Client: A tryptophan stands out at this site, at the end of a loop stretch rich in proline and methionine, with several strands nearby. The target is Peptidase C26 from Coriobacteriales, possibly just one domain of it: MDKKVKRPRICVPPRMEERTAPVSVDNFLAPLEGGASDFVDAIIAAGGMPVLMPMTHDDSLIAEYVEFCSGLAIPGGEDVDPALWGSEDSYDESLLNHDRDQLELALIKGFRAANKPIFATCRGMQILNVAYGGSLDMAIEKRQPLPGMMLWHHTGILSSPAHPIDIVEDSLLYHCVGDVTMVQANSSHHCSVLKLGKGLNQTGQATDGIPEAIEDPRAHFVLGVQWHPEYTWQRNETDACIWRSFVNACRA

The starting design is a helical minibinder of 64 residues: SILERIKEKDTAEELAAYVVEVKDETAAKSEEEQFEIAAEFFRTGKLKFGITRNELEELVAAAQ

In silico complex, binder last:
């Protein structure tokens, strides 16, 4: 019996949340930083130790978190700023979070340079693609996939499957889900990967071709998925296996 | 049938040209049939030729 097995430390970048009530009699509403409970719980259940870091742009502090943690898990959230891949189109600023964009890009670079595992979901997959130089489609419901055709099936109940995912054989994802080429996934997103970042492989897609998984085949473990396995792992073994595979990769 | 012809293409460029070739016939079909045809284009593109949806869309634009 190995009595020295410890939970690997897994860096989770913060989300900024506004309070719903004042913290003082002068109606001061101090924002909070934290992590989504279901995302944190999925890491714990898979045997990891989530480390909820502060919002920061201090390069030395970021480097300390990269050294301290064994892996990075990036949750969903706001839209990614289109200016990051050179888009000149205006975009609704209320849908963006520039602080998250900056921190998450810096963390991806740091963890990749250390060849430490990265697992990213939903927005996390999207900013992972951008970190590799890719681009996003910011409104998938407005894009006709092929001449004369319409496909729009990327919303649903997060606790339930929405559509199948076709998986590339022998990919990282393929092994994470127990060596199968198709799984069911939930869906709740209006953006998707458009141009794949350099060095990434797309290894999962929905039936309408929308990218659902990307990975870096040269890394120890770099995986992004477009769905939310944090809401389904208790009832869906393939989602649970993805979380465990990521946490196990953090032990090596 | 269109679905069978999609699976028989030998290159990504031939697949993209076939999208253009059948676009008017496809547009006349029901929405369910259009979905099935598009799905087969994307599946064949990825599984047989290793191309993404965006890459197929670019090839289709070049073929028009």
């Amino acid at each position: 019996m190995d009595k020295k097995v410890k939970r690997p430390r897994i860096c989770v970048p913060p989300r900024m949340e506004e309070r719903t009530a004042p913290v003082s009699v002068d109606n001061f509403l101090a924002p909070l930083e934290g992590g989504a409970s279901d995302f944190v719980d999925a890491i714990i259940a898979a045997g990891g130790m989530p480390v909820l870091m502060p919002m920061t742009h201090d390069d030395s502090l970021i480097a300390e978190y990269v050294e301290f943690c064994s892996g990075l898990a990036i949750p969903g959230g706001e839209d990614v700023d289109p200016a990051l891949w050179g888009s000149e189109d205006s975009y609704d600023e209320s849908l963006l979070n520039h602080d998250r964009d900056q921190l998450e890009l810096a963390l991806i670079k740091g963890f990749r340079a250390a060849n430490k595992p990265i697992f990213a979901t939903c927005r996390g997959m999207q900013i992972l693609n951008v970190a590799y130089g890719g681009s996003l489609d910011m409104a998938i419901e407005k894009r006709q996939p092929l001449p004369g055709m319409m496909l729009w099936h990327h919303t649903g109940i997060l606790s339930s499957p929405a559509h199948p995912i076709d998986i590339v054989e022998d990919s990282l994802l393929y092994h994470c889900v127990g060596d199968v080429t198709m799984v069911q996934a939930n869906s709740s997103h209006h953006c998707s990967v458009l141009k794949l970042g350099k060095g990434l492989n797309q290894t999962g897609q929905a039936t309408d071709g929308i990218p659902e998984a990307i990975e870096d085949p040269r890394a120890h473990f770099v995986l992004g998925v477009q769905w939310h396995p944090e809401y389904t792992w208790q009832r869906n073994e393939t989602d649970a296996c993805i979380w465990r595979s990521f946490v196990n990769a953090c032990r090596a | 049938s269109i679905l069978e012809r999609i699976k028989e293409k030998d290159t990504a460029e031939e697949l993209a040209a076939y999208v253009v070739e059948v676009k008017d016939e496809t547009a006349a079909k029901s929405e369910e049939e259009q979905f099935e045809i598009a799905a087969e284009f994307f599946r064949t593109g990825k599984l047989k030729f290793g191309i993404t949806r965006n890459e197929l869309e670019e090839l289709v634009a070049a073929a028009q």

How should I read the outcomes?

Consultant: Every structure and every effect on binding here is computed, and none is measured. Each trial alters the current lead and is compared with it.

Client: What does R53E do, in the binder's fourth helix?

Consultant: Predicted affinity is far lower. R53 rests against the target's P145 and G209 and hydrogen-bonds to the backbone of D208, while the variant has no reliable placement. Glutamate might seem to suit the target's nearby R143, but it cannot donate that hydrogen bond and may be repelled by D208.

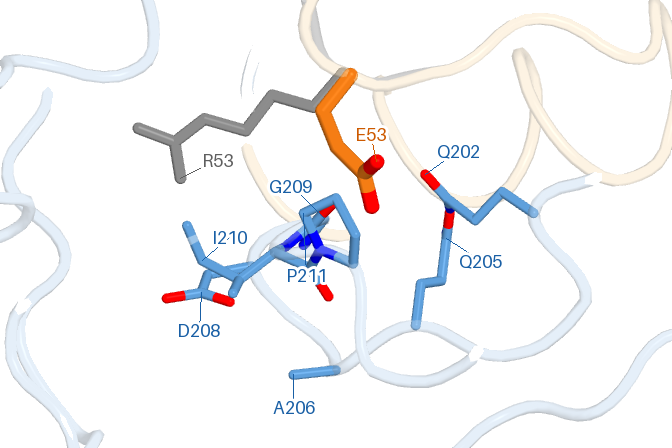
R53E overlaid on the lead's pose near target D208 and G209, with the old side chain gray, the new one orange and the target blue. Only one of the repeated predictions is pictured each time, with dashes for its possible hydrogen bonds; the text follows the consensus of the predictions, so the two can differ.

Client: And F42L, in the third helix?

Consultant: Computed binding goes down sharply. F42 lies against the target's P145, L146, D208 and G209, with a backbone hydrogen bond to Q205. With leucine, the complex becomes uncertain. Being hydrophobic is apparently not enough, and a broad, flat ring may be needed to span these loops.

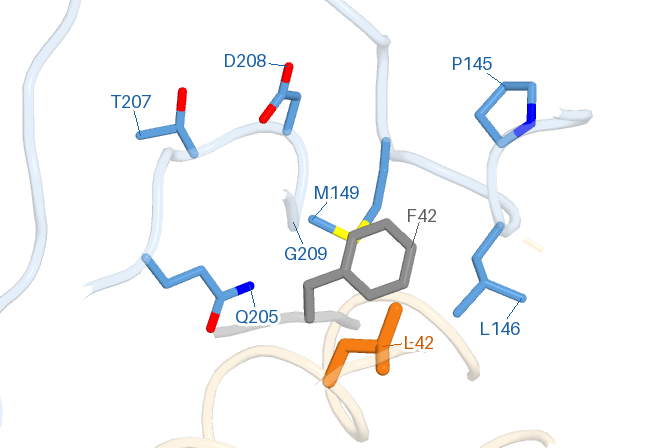
F42L with target P145, L146, D208 and G209.

Client: What about K23E/F42I?

Consultant: That is expected to be a much weaker binder. No dependable pose remains to show what replaces the contact of K23, in the second helix, with target P147. Losing the F42 ring again could suffice, but the two changes cannot be separated.

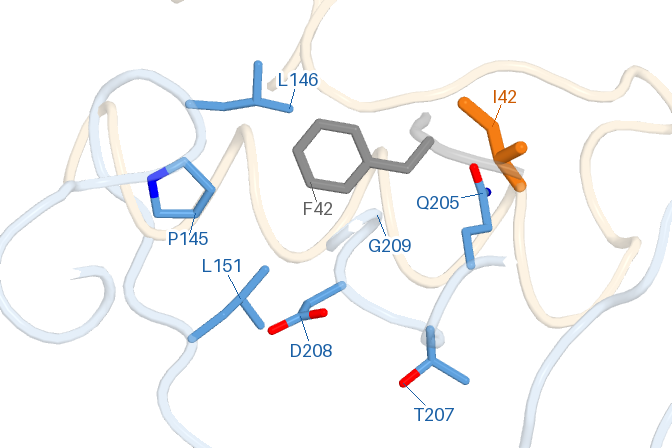
F42I overlaid on the lead's pose by target P145, L146 and D208.

Client: How does F35Y/F42E fare?

Consultant: The pair is predicted to be strongly deleterious. F35 touches target L151 in the lead, but the variant's position is unresolved. Tyrosine adds only a hydroxyl, whereas glutamate swaps a ring for a negative charge beside target D208, so I suspect F42E more.

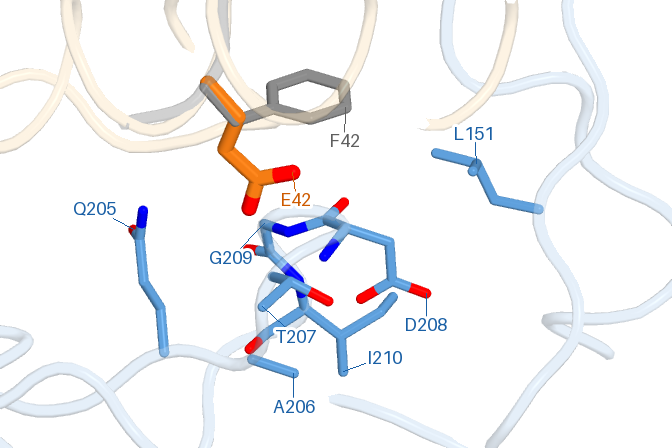
F42E overlaid on the lead's pose near target T207, D208 and G209.

Client: What happens with T52I/N54A?

Consultant: Predicted affinity is higher, and this becomes the current lead. Loop residue 52 still meets target Q202, and residue 54, in the fourth helix, still meets L194, while binder F41 loses touch with L146. Less polar side chains may be easier to bury here, particularly against leucine, though neither change can take sole credit.

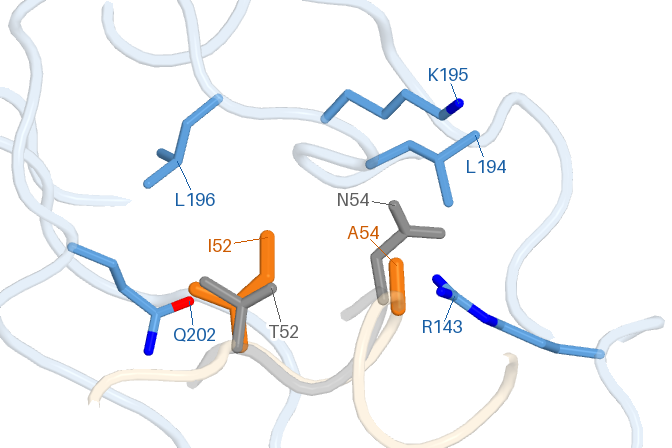
T52I/N54A with target L194, L196 and Q202.

Client: What about K46D, in the third helix?

Consultant: Computed binding falls a long way. K46 hydrogen-bonds to the backbone of target Q202 and leans on Q202 and Q205. Aspartate also bonds to Q202 and touches Q205, but binder F42 loses its backbone bond to Q205, and F35 leaves target M150. A negative charge may sit poorly near the target's D166.

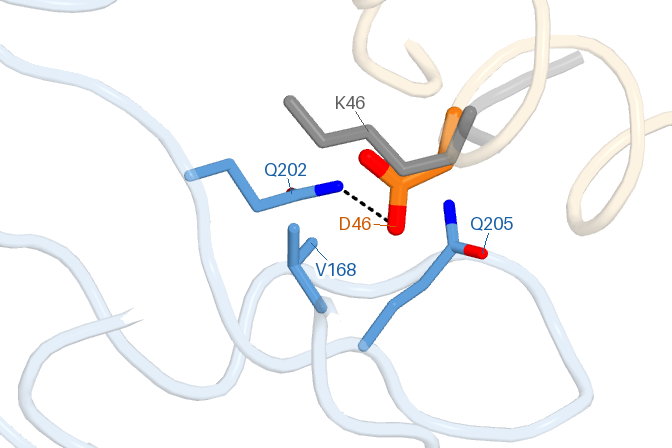
K46D with target V168, Q202 and Q205.

Client: And F35I/E57I?

Consultant: The result is expected to be a far weaker binder. In this lead, F35 sits against target M150 and W152, and E57, in the fourth helix, forms a salt bridge with R143. The variant cannot be placed with confidence. Isoleucine cannot pair with arginine, a plausible cost, although F35I may contribute.

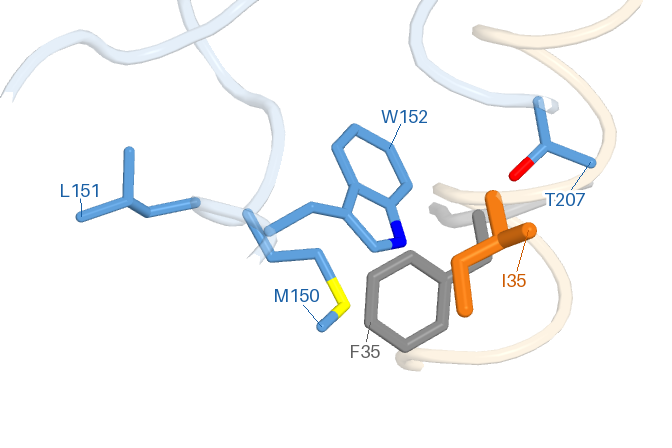
F35I with target M150, L151 and W152.

Client: What does K46E give?

Consultant: Predicted affinity is much lower. Glutamate replaces lysine's bond to the Q202 backbone with hydrogen bonds to the target's Q202 and Q205, so the contacts alone don't explain the drop. With both acids faring badly, repulsion from target D166 is a reasonable inference.

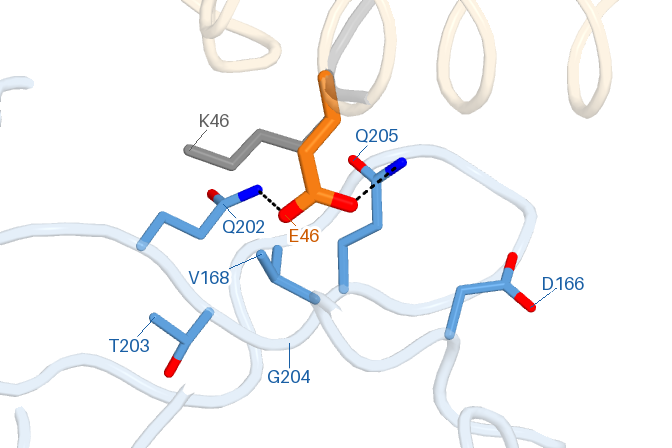
K46E with target D166, Q202 and Q205.

Client: How about R43W/V60K?

Consultant: Together they are predicted to be highly deleterious. R43, in the third helix, makes a salt bridge with target D166, and V60, in the fourth, rests on P147. The variant has no trustworthy pose. Removing the charge pair or putting a charge against proline could each be responsible.

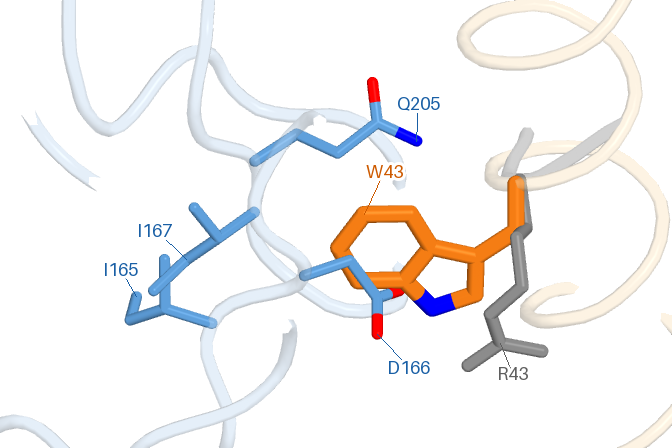
R43W overlaid on the lead's pose near target D166 and Q205.

Client: What comes of V19L/F42I/R53K/E58Q?

Consultant: Computed binding goes down steeply, and the binding mode is unclear. In the lead, V19 touches target P147 and E58 only grazes K195. These look like mild substitutions, but F42I removes the ring again, and lysine lacks the broad hydrogen-bonding head that R53 offers the target's D208 backbone. The blame cannot be apportioned.

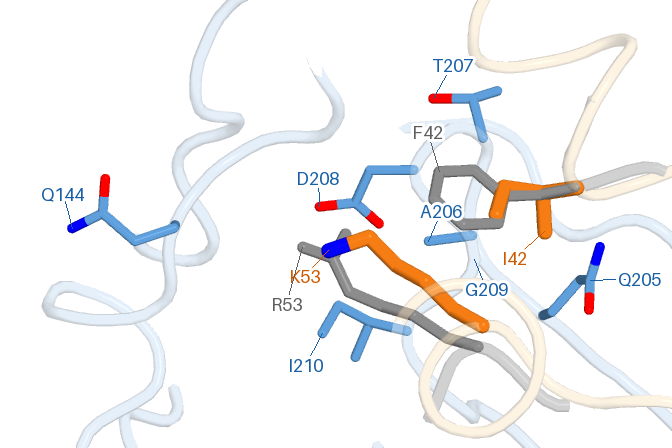
R53K/F42I overlaid on the lead's pose near target D208, G209 and I210.

Client: And K46F?

Consultant: It is expected to be a stronger binder and becomes the current lead. Lysine's hydrogen bond goes, but the ring spreads across the target's D166, V168 and Q202 through Q205. Binder E58 also gains a salt bridge with K195, while T26, F35 and R53 shed some packing. This patch of strands seems to reward broad, uncharged coverage more than polar bonds.

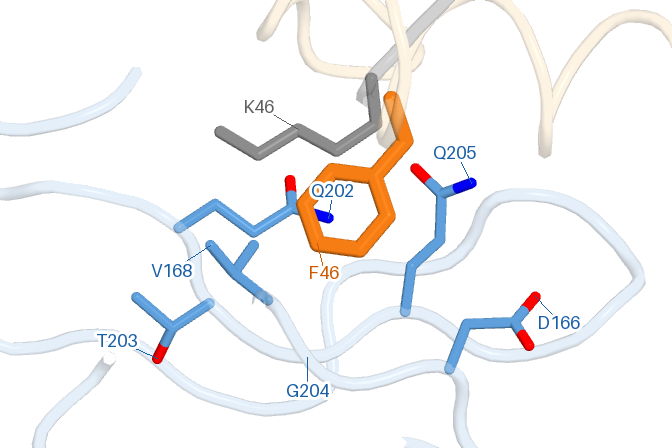
K46F with target D166, V168 and Q202 through Q205.

Client: What about I51L, in the loop before the fourth helix?

Consultant: It is predicted to be neutral, so the current lead stays. Either side chain only brushes target Q205. The bridge from binder E58 to K195 disappears without evident cost, suggesting that it matters little.

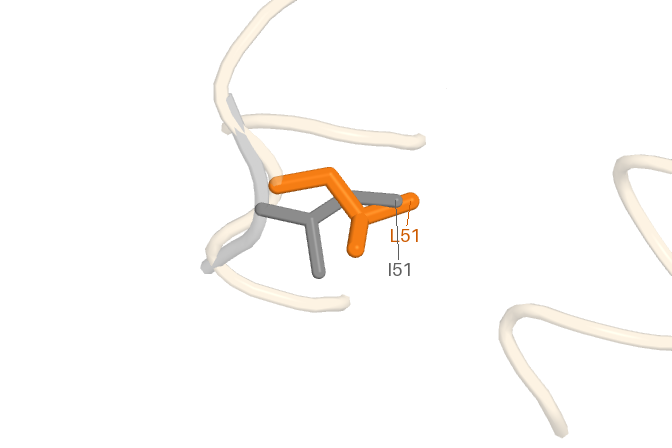
I51L, with no target residue near enough to be drawn.

Client: How does A38T/R43E/E57S/V60D turn out?

Consultant: Predicted affinity is far lower, with no convincing complex. The changes remove the partners for salt bridges to target D166 and R143, bring an acid toward D166, and put polar groups where A38 meets M149 and V60 meets P147. Any of these could hurt.

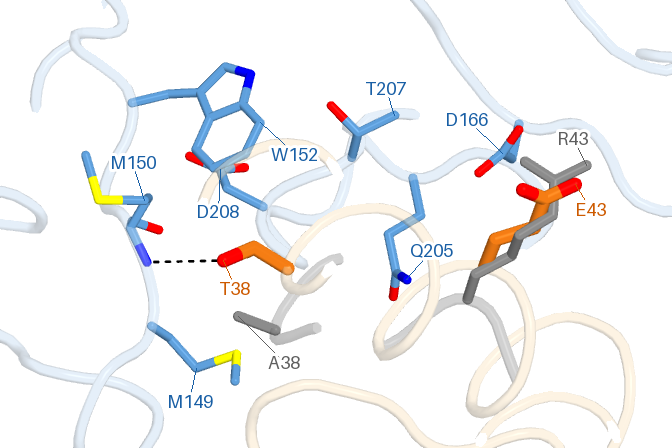
A38T/R43E with target M149, D166 and Q205.

Client: And V19T/K23Y/L47P/R53L?

Consultant: Computed binding drops greatly. T19 shifts from target P147 to L146, Y23 touches P147 and G148, and P47 gives up leucine's contact with D166. L53 keeps hydrophobic packing but loses arginine's hydrogen bonds to the Q144 and D208 backbones. Binder A27 and Q34 also lose bonds to the backbone at G148 and M150. Those losses, or proline straining the third helix, could explain it.

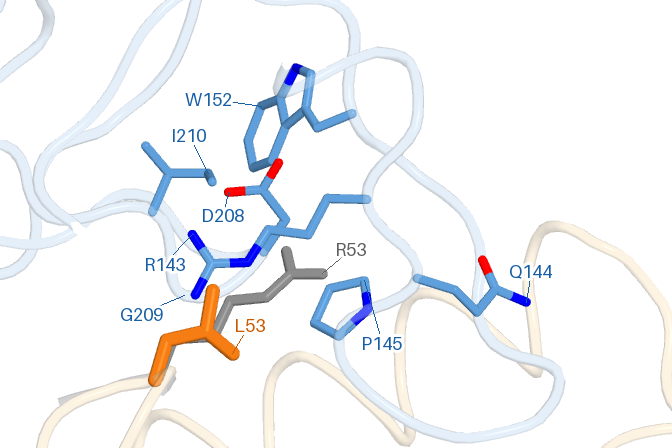
R53L with target R143, P145, G209 and I210.

Client: What does V19I/V22T/F35Q/I51L do?

Consultant: The set is predicted to be beneficial and becomes the current lead. In the second helix, I19 reaches target L146 as well as P147, while residue 22 still has no lasting contact. Q35 keeps phenylalanine's contact with W152 but drops H153, L51 stays peripheral, and binder L47 gains V168. I51L alone is neutral. Isoleucine's extra reach may help, but nothing isolates it.

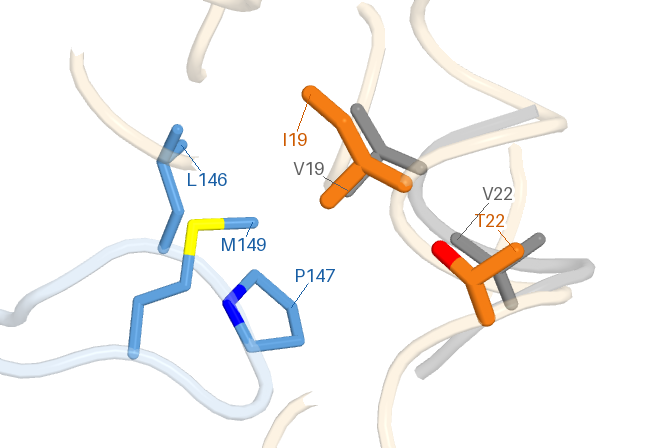
V19I/V22T with target L146, P147 and M149.

Client: What about A38I, in the third helix?

Consultant: That is expected to be a weaker binder. Alanine touches target M149, and isoleucine adds P145 and L146. Some neighbors gain packing too, but binder I19 loses P147, F41 loses M149 and F46 loses D166. The extra bulk probably nudges the interface out of its fit.

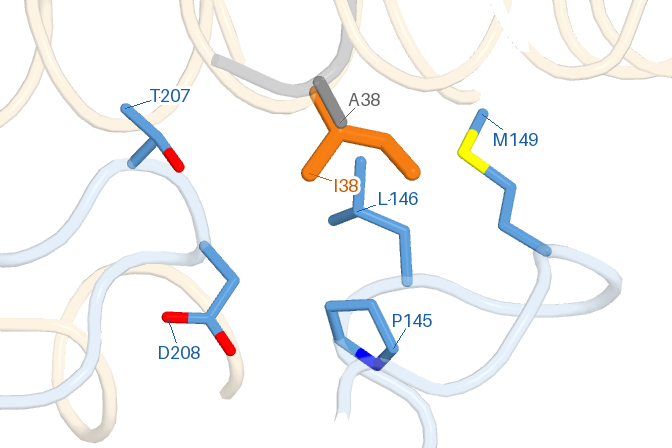
A38I with target P145, L146 and M149.

Client: Which design is best overall?

Consultant: The one carrying V19I/V22T/F35Q/K46F/I51L/T52I/N54A. Its modelled interface is confident, and its predicted affinity is far higher than at the start: SILERIKEKDTAEELAAYIVETKDETAAKSEEEQQEIAAEFFRTGFLKFGLIRAELEELVAAAQ

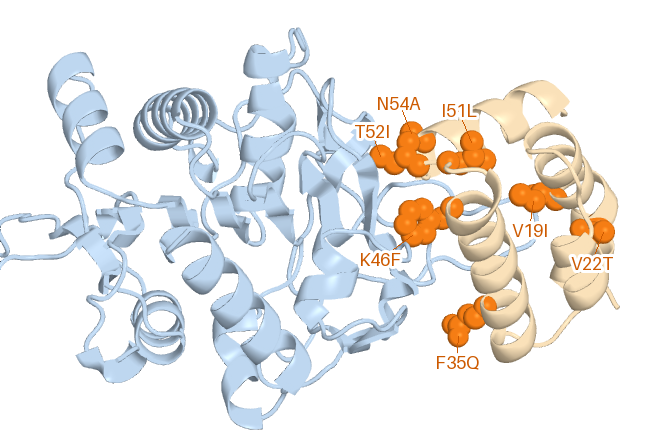
The final complex, with the target pale blue, the binder pale orange and side chains that differ from the start as orange spheres.

Client: So what does this target want from a binder?

Consultant: The predictions favor phenylalanine at binder position 42, between the target's L146 and D208–G209, and another at 46, over V168 and Q202–Q205. They favor arginine at 53, bonding to the target's backbone despite the nearby R143. Single changes support all three.

With less certainty, they favor keeping R43 opposite target D166 and E57 opposite R143. The same goes for nonpolar residues at 19 and 60 against P147, isoleucine at 52, now against L196 and P211, and alanine at 54 against L194. Position 38 does better small, while 35 need not be aromatic and 51 accepts leucine or isoleucine.

The predictions argue against acids at 46 or 53, giving up the ring at 42, and crowding the target's M149 with bulk at 38.